# Nanobody variants against a bacterial PilZ domain-containing protein

The starting design is a nanobody (VHH) that meets its target, a bacterial PilZ domain-containing protein, through all three CDR loops. All structures and binding outcomes here are computed predictions, not measurements.

Target sequence: MGEMTQSLEISGVLVNENADSIPCKLVHVSEKGYLEIYTLDPVALGSRFQLVIQTPKIRTGLKVTSVRELGDSYHVEALPEESAMSIKAKIVEQKVRGFLK

Starting nanobody: DVQLVESGGGLVQAGGSLGLSCAASGTLGFPSRVGWYRQAPGKQREMVATSTSVGRTTYADSAKGRFTISRDNAKNTVYLQMNSLKPEDTAVYYCNYRVLRSTGEAQDYWGQGTQVTVSS

Predicted starting complex, target first:
Amino acid sequence: MGEMTQSLEISGVLVNENADSIPCKLVHVSEKGYLEIYTLDPVALGSRFQLVIQTPKIRTGLKVTSVRELGDSYHVEALPEESAMSIKAKIVEQKVRGFLK
Amino acid sequence: DVQLVESGGGLVQAGGSLGLSCAASGTLGFPSRVGWYRQAPGKQREMVATSTSVGRTTYADSAKGRFTISRDNAKNTVYLQMNSLKPEDTAVYYCNYRVLRSTGEAQDYWGQGTQVTVSS
């Protein structure tokens, strides 16, 4: 499958077992199997979260593999437990549904 | 662009209460963080209270137990309820919205401020 470089803007929340809730934006699903996420709050390298997205409905564990500070925000790469391709398929399906309305 | 207008400031006696409002115009991004900050004469601006777009709140020690931040997303308005006011709370109060831009960078928006004066 060829990679189209398209930015996503999917709202979500990172939730951990300490009941921390970090609002986030999913911006890319990589062919290499990771997610690219932006946050306003710090995220620690190696930390684990449940990613919760309502539209499309996605709930998956993540392990944070990279964090880069962008001044007052953070670029996060994470490996999902649900495959990246499954996540991407749900996003594509949601976009098609919105188009056909 | 987001434009912010604070209101509700004024003169109040010590021990009294005052409610501030901050109305935002324009489209707010997600995630976003809203907050109230204050600046007294001769002092640096300091955080009073913040709230994330999922409702997590944080308060300065000086405000904890006396002030409450809340949001009305339908009206694009954030509030600060201030109880048990002290003369030390006298300051210009500013609202702030911090949003993620599509580039991943944070963008801050500030209001012009509303004066709160607490007399003894």
């Amino acid at each position: 499958m060829g990679e189209m470089t398209q930015s996503l803007e999917i709202s979500g929340v990172l939730v951990n077992e300490n009941a921390d809730s970090i609002p986030c934006k999913l911006v890319h699903v990589s062919e290499k199997g990771y997610l690219e996420i932006y946050t306003l709050d710090p995220v620690a390298l190696g930390s684990r979260f449940q990613l919760v997205i309502q539209t499309p409905k996605i709930r998956t564990g993540l392990k944070v593999t990279s964090v880069r500070e962008l001044g007052d925000s953070y670029h996060v790469e994470a490996l999902p437990e649900e495959s990246a391709m499954s996540i991407k398929a749900k996003i594509v399906e949601q976009k098609v549904r919105g188009f056909l309305k | 662009d987001v434009q912010l207008v604070e209101s509700g400031g004024g003169l109040v006696q010590a021990g009294g209460s005052l409610g501030l409002s901050c109305a935002a115009s324009g489209t707010l991004g997600f995630p976003s963080r809203v907050g109230w900050y204050r600046q007294a004469p001769g002092k640096q601006r300091e955080m009073v209270a913040t709230s994330t777009s999922v409702g997590r709140t944080t308060y300065a020690d000086s405000a904890k137990g006396r002030f409450t931040i809340s949001r009305d997303n339908a009206k694009n308005t954030v509030y600060l309820q201030m109880n048990s006011l002290k003369p030390e709370d006298t300051a210009v109060y500013y609202c702030n919205y911090r949003v993620l831009r599509s580039t991943g960078e944070a963008q801050d928006y500030w209001g012009q401020g509303t004066q709160v004066t607490v007399s003894s």

Residues are numbered sequentially along each chain, not by an antibody scheme. In CDR1, F30 lies against target S11 and P23, P31 covers target P23 to K25, and R33 forms a salt bridge with target D41. V54 in CDR2 also touches target P23. CDR3 reaches target E9, Y38 to L40, D72 and S73, and places its own D108 near the like-charged target D72.

Every mutation is in the nanobody, and each variant is built on and compared with the baseline, the best design up to that point.

## S102D and A106D

In CDR3, S102 contacts target E9 and A106 contacts target D72. Replacing both with aspartate is predicted to destabilize the complex severely. The variant cannot be placed reliably, but each new carboxylate would face an acidic target residue, so charge repulsion is a plausible cause.

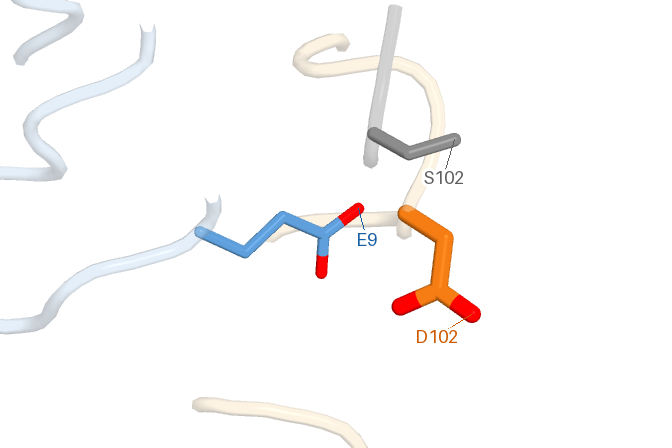
S102D near target E9, overlaid on the baseline pose, with the old side chain gray, the new one orange and target residues blue. Dashes in these pictures mark polar contacts in a single prediction; the discussion ignores those that don't recur across predictions.

## L100T and G104V

L100 rests against target Y38, T39 and L40, while the backbone of G104 hydrogen-bonds to target S73. A large destabilization is predicted for this CDR3 pair, and the binding mode becomes uncertain. Threonine offers less nonpolar surface than leucine, and valine may prevent a backbone shape that glycine allows. Either could be responsible.

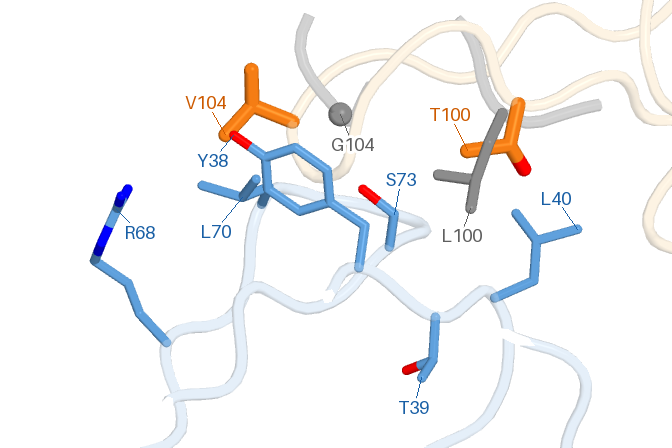
L100T and G104V overlaid on the baseline pose, with target Y38, L40, L70 and S73.

## P31M

P31 in CDR1 sits on the target strand from P23 to K25. Methionine here is predicted to destabilize the complex greatly, leaving no dependable pose. Its long, flexible side chain may fit poorly in the space that held the compact proline ring.

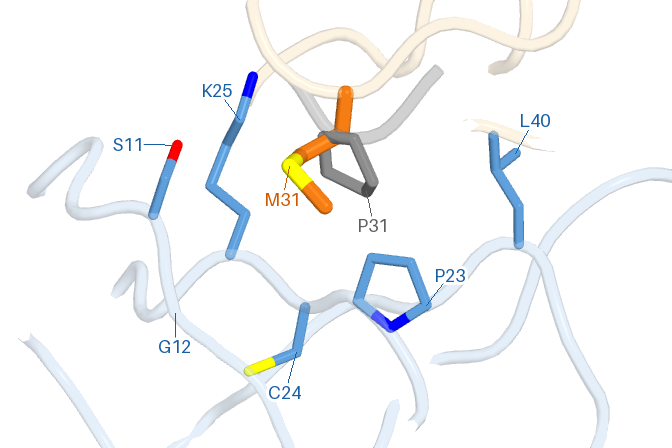
P31M beside target S11, P23, C24 and K25.

## F30W and P31N

F30 contacts target S11 and P23 and makes a backbone hydrogen bond to target K25, while P31 covers target P23 to K25. The double mutation is predicted to stabilize the complex and becomes the baseline.

W30 lies over target S11, G12, V13 and Q54, and N31 touches target S11. Nanobody R33 gains contact with target P23, and nanobody T52 hydrogen-bonds to target S21. Removing proline may let CDR1 settle differently, although this variant alone cannot separate the two mutations.

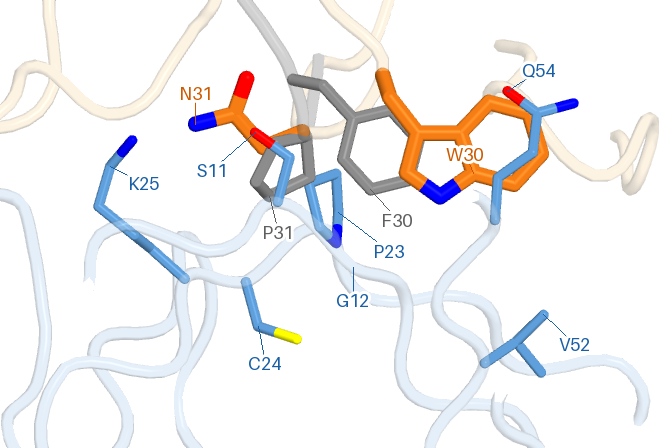
F30W and P31N near target S11, G12, P23 and Q54, with the previous binder overlaid on the variant's pose.

## L100F and A106N

L100 now spans target C24, K25 and Y38 to L40, and A106 remains against target D72. Together these mutations are predicted to be strongly destabilizing. No credible arrangement emerges, possibly because one or both larger side chains crowd CDR3 away from the surface.

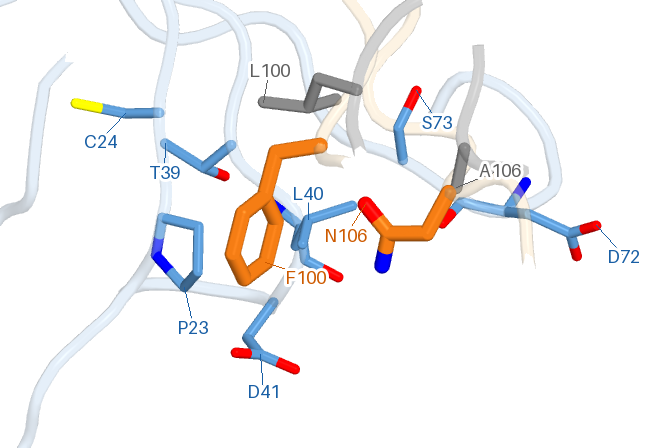
L100F and A106N overlaid on the baseline pose, with target C24, T39, L40 and D72.

## R98F and V99K

In CDR3, R98 leans on target L40 and hydrogen-bonds to the backbone of target D72, while V99 only grazes target L40. The prediction is a far less stable complex, with the nanobody's position unresolved. Phenylalanine removes a hydrogen-bond donor and a positive charge near target D72, and lysine at 99 may be poorly placed to replace them.

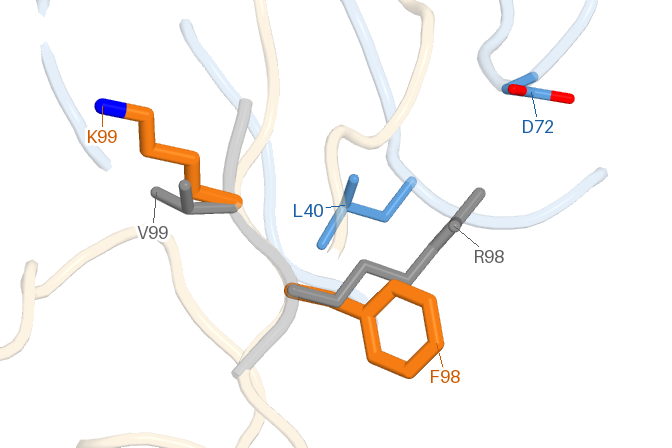
R98F and V99K overlaid on the baseline pose, with target L40 and D72.

## R98K and E105S

R98 contacts target L40 and the D72 backbone, and E105, also in CDR3, brushes target S73. This variant is predicted to destabilize the complex.

K98 keeps the L40 contact but lacks the hydrogen bond, and S105 remains marginal to the interface. In CDR2, R56 loses its contact with target S21 and its hydrogen bonds to the backbone of target N16 and D20. These losses may account for the decline, with serine adding nothing in return.

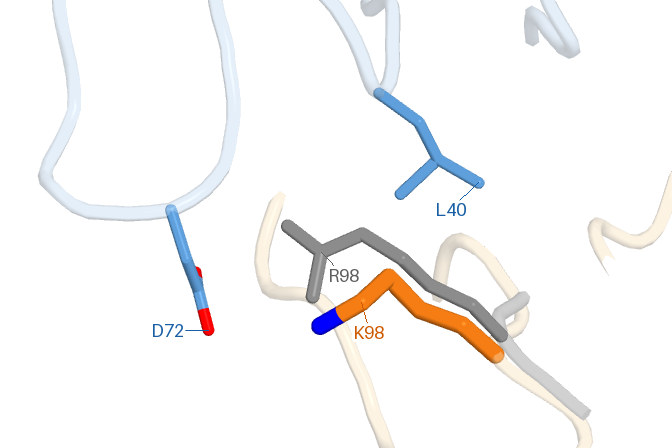
R98K beside target L40 and D72.

## V54N

Nanobody V54 in CDR2 makes a nonpolar contact with target V13. Asparagine in its place is predicted to lower the stability of the complex. N54 hydrogen-bonds to target S21, but the V13 contact disappears, as do the bonds from nanobody R56 to target N16 and D20. The new polar interaction apparently does not repay those losses.

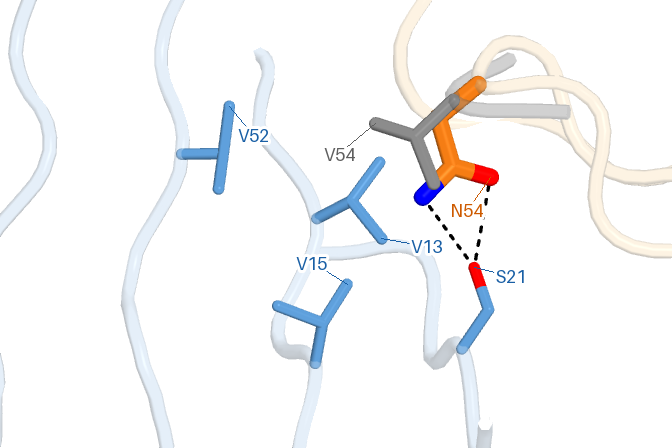
V54N among target V13, V15, S21 and V52.

## W30S and N31M

W30 covers target S11 to V13 and Q54, and N31 touches target S11. Changing both is predicted to destabilize the complex sharply, and no trustworthy pose results. Serine gives up a broad hydrophobic surface, while methionine at 31 has already fared badly alone, so both may contribute.

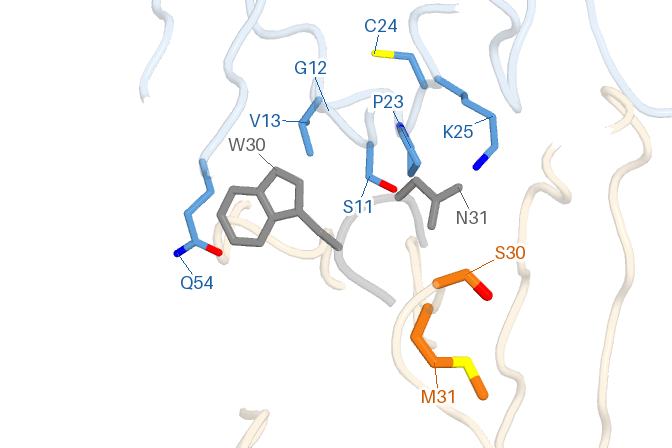
W30S and N31M overlaid on the baseline pose, with target S11, V13, P23 and Q54.

## W30F

The ring of W30 lies across target S11, G12, V13 and Q54. Restoring phenylalanine is predicted to stabilize the complex, and this variant is carried forward.

F30 contacts target S11, V13 and P23. Nanobody N31 and R33 gain hydrogen bonds to the backbone of target C24 and L40, respectively, and nanobody V54 reaches target S21. The N31 contact with target S11, the R33 contact with target P23 and the T52 bond to target S21 are lost. The smaller ring may seat CDR1 better against the strand. This baseline differs from the start only by P31N, which isolates asparagine as a predicted benefit.

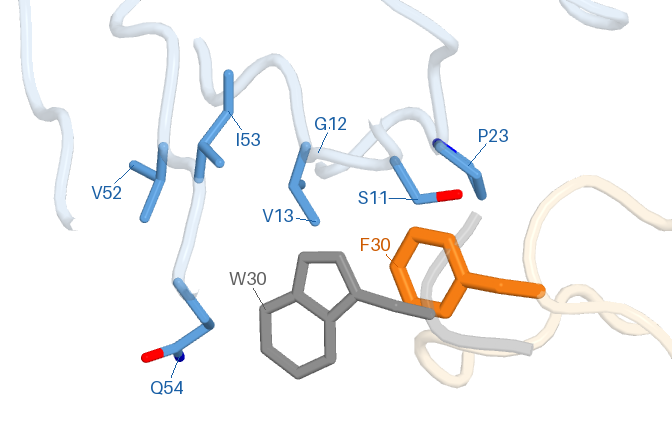
W30F among target S11, V13, P23 and Q54.

## F30L and L100V

F30 touches target S11, V13 and P23, and L100 touches target K25 and Y38 to L40. Predicted stability is essentially unchanged by this pair, so the baseline is retained.

L30 shifts to target S11, G12, I53 and Q54, while V100 contacts target C24, Y38 and L40. The hydrogen bonds from nanobody N31 and R33 to the target backbone vanish, but nanobody T52 regains its bond to target S21. Both positions seem to tolerate a smaller hydrophobic residue, at least in combination.

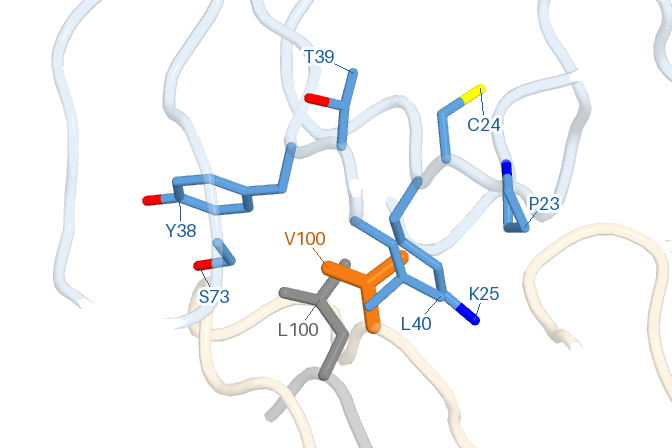
L100V near target C24, Y38, T39 and L40.

## G104N and A106L

G104 hydrogen-bonds through its backbone to target S73, and A106 abuts target D72. The model predicts a major loss of stability and cannot settle on a binding mode. This part of CDR3 may run too close to the target for larger residues, though neither mutation is tested separately.

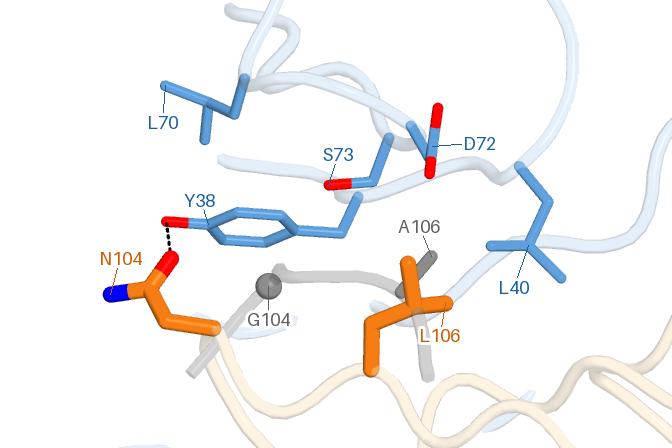
G104N and A106L near target L70, D72 and S73.

## T52I

Nanobody T52 in CDR2 rests on target P23. Isoleucine is predicted to destabilize the complex.

I52 touches target V13 as well as P23, while nanobody F30 moves off P23 toward target V52 and Q54. Nanobody R33 loses its hydrogen bond to target L40, and nanobody V54 leaves target S21. The extra bulk appears to displace neighboring contacts.

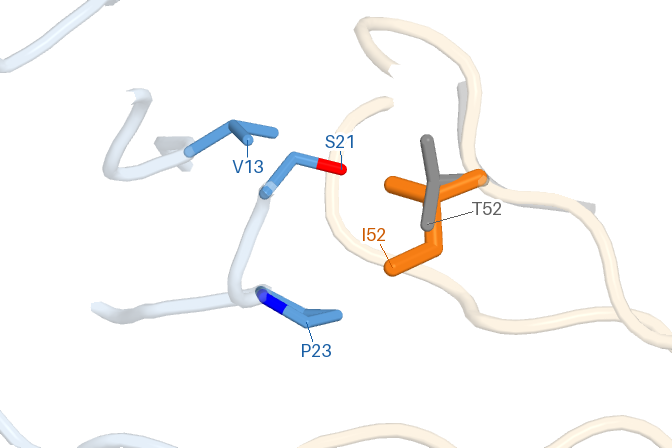
T52I beside target V13, S21 and P23, with the baseline binder overlaid on the variant's pose.

## R98K and E105P

In this baseline, R98 contacts target L40 and forms a salt bridge with target D72, while E105 skims target S73. Destabilization of the complex is predicted for the pair.

K98 preserves the arginine's interactions, and P105 reaches target L70. Nanobody R101 and S102 gain hydrogen bonds to target K25 and E9, respectively, while nanobody T103 loses its backbone bond to target Y38. The contacts do not clearly explain the decline, although proline may strain the loop.

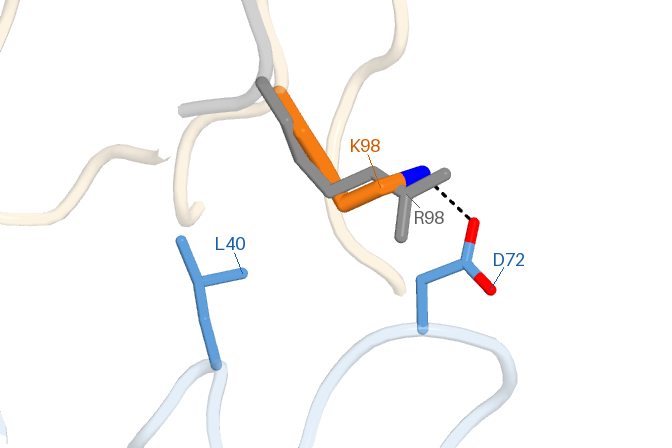
R98K with target L40 and D72.

## S32M and S53I

S32 in CDR1 has only slight contact with target L40, as does S53 in CDR2 with target P23. The two hydrophobic replacements are predicted to leave the complex much less stable. The variant has no well-defined pose, and the sparse original contacts give little explanation. The serines may help shape their loops.

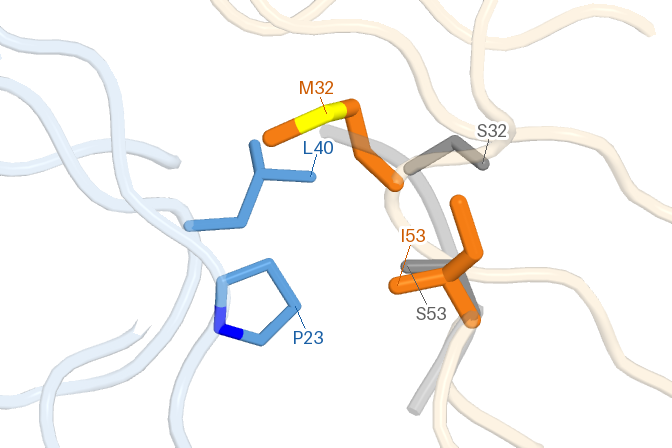
S32M and S53I overlaid on the baseline pose, with target P23 and L40.

## R98K and E105Y

R98 lies against target L40 and pairs with target D72, and E105 sits at the edge of target S73. This combination is predicted to stabilize the complex and is adopted.

K98 retains the salt bridge, Y105 rests on target L70, and the backbone bond from nanobody T103 to target Y38 is again lost. The preceding lysine variant differs only at 105, so tyrosine accounts for the advantage over it. The ring probably covers L70 without proline's backbone constraint. The effect of R98K alone remains unknown.

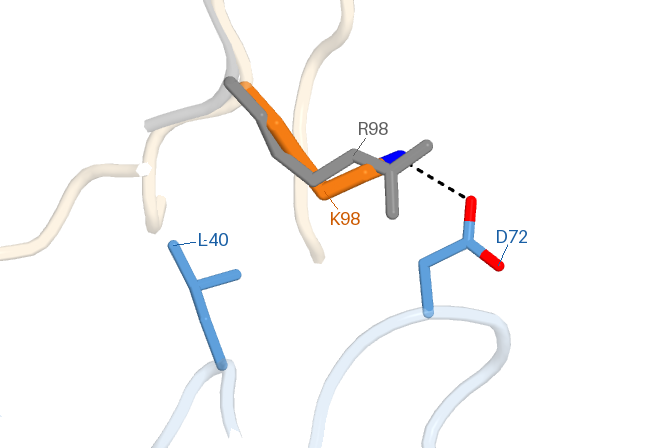
R98K next to target L40 and D72.

## Final design and the target's preferences

The best design overall carries P31N, R98K and E105Y. It is predicted to form a far more stable complex than the start, and its interface is modelled with confidence.

Final nanobody: DVQLVESGGGLVQAGGSLGLSCAASGTLGFNSRVGWYRQAPGKQREMVATSTSVGRTTYADSAKGRFTISRDNAKNTVYLQMNSLKPEDTAVYYCNYKVLRSTGYAQDYWGQGTQVTVSS

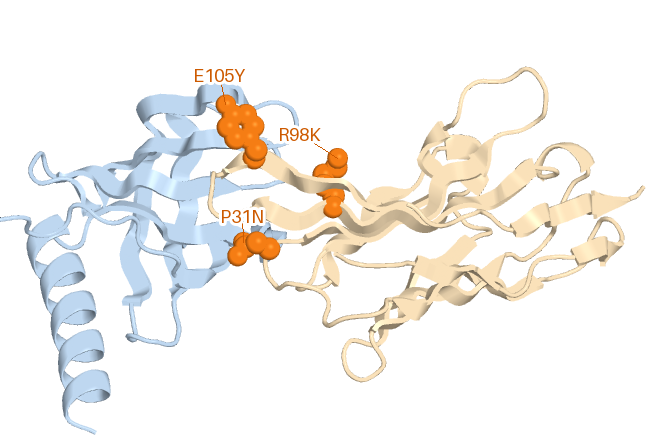
The final complex, with the target pale blue, the nanobody pale orange and side chains that differ from the start as orange spheres.

On the target surface formed by S11, V13 and S21 to C24, the predictions favor a medium-sized hydrophobic residue at nanobody position 30, with phenylalanine preferred to tryptophan. They favor asparagine at 31, which in the final model hydrogen-bonds to target S11 and the C24 backbone, along with compact T52 and nonpolar V54 against target P23.

Around target Y38 to L40 and L70, the favored designs supply an aliphatic side chain at 100 and tyrosine at 105. The acidic target residues are met by positive charges, with nanobody R33 and R56 pairing with D41, and lysine or arginine at 98 pairing with D72. Nanobody D108 remains close to target D72, and changing it is untested.

The predictions disfavor methionine at 31, isoleucine at 52 and asparagine at 54. Evidence from paired mutations also argues against adding acids opposite target E9 and D72, removing the charge at 98, placing proline at 105, or enlarging nanobody S32, S53, G104 and A106.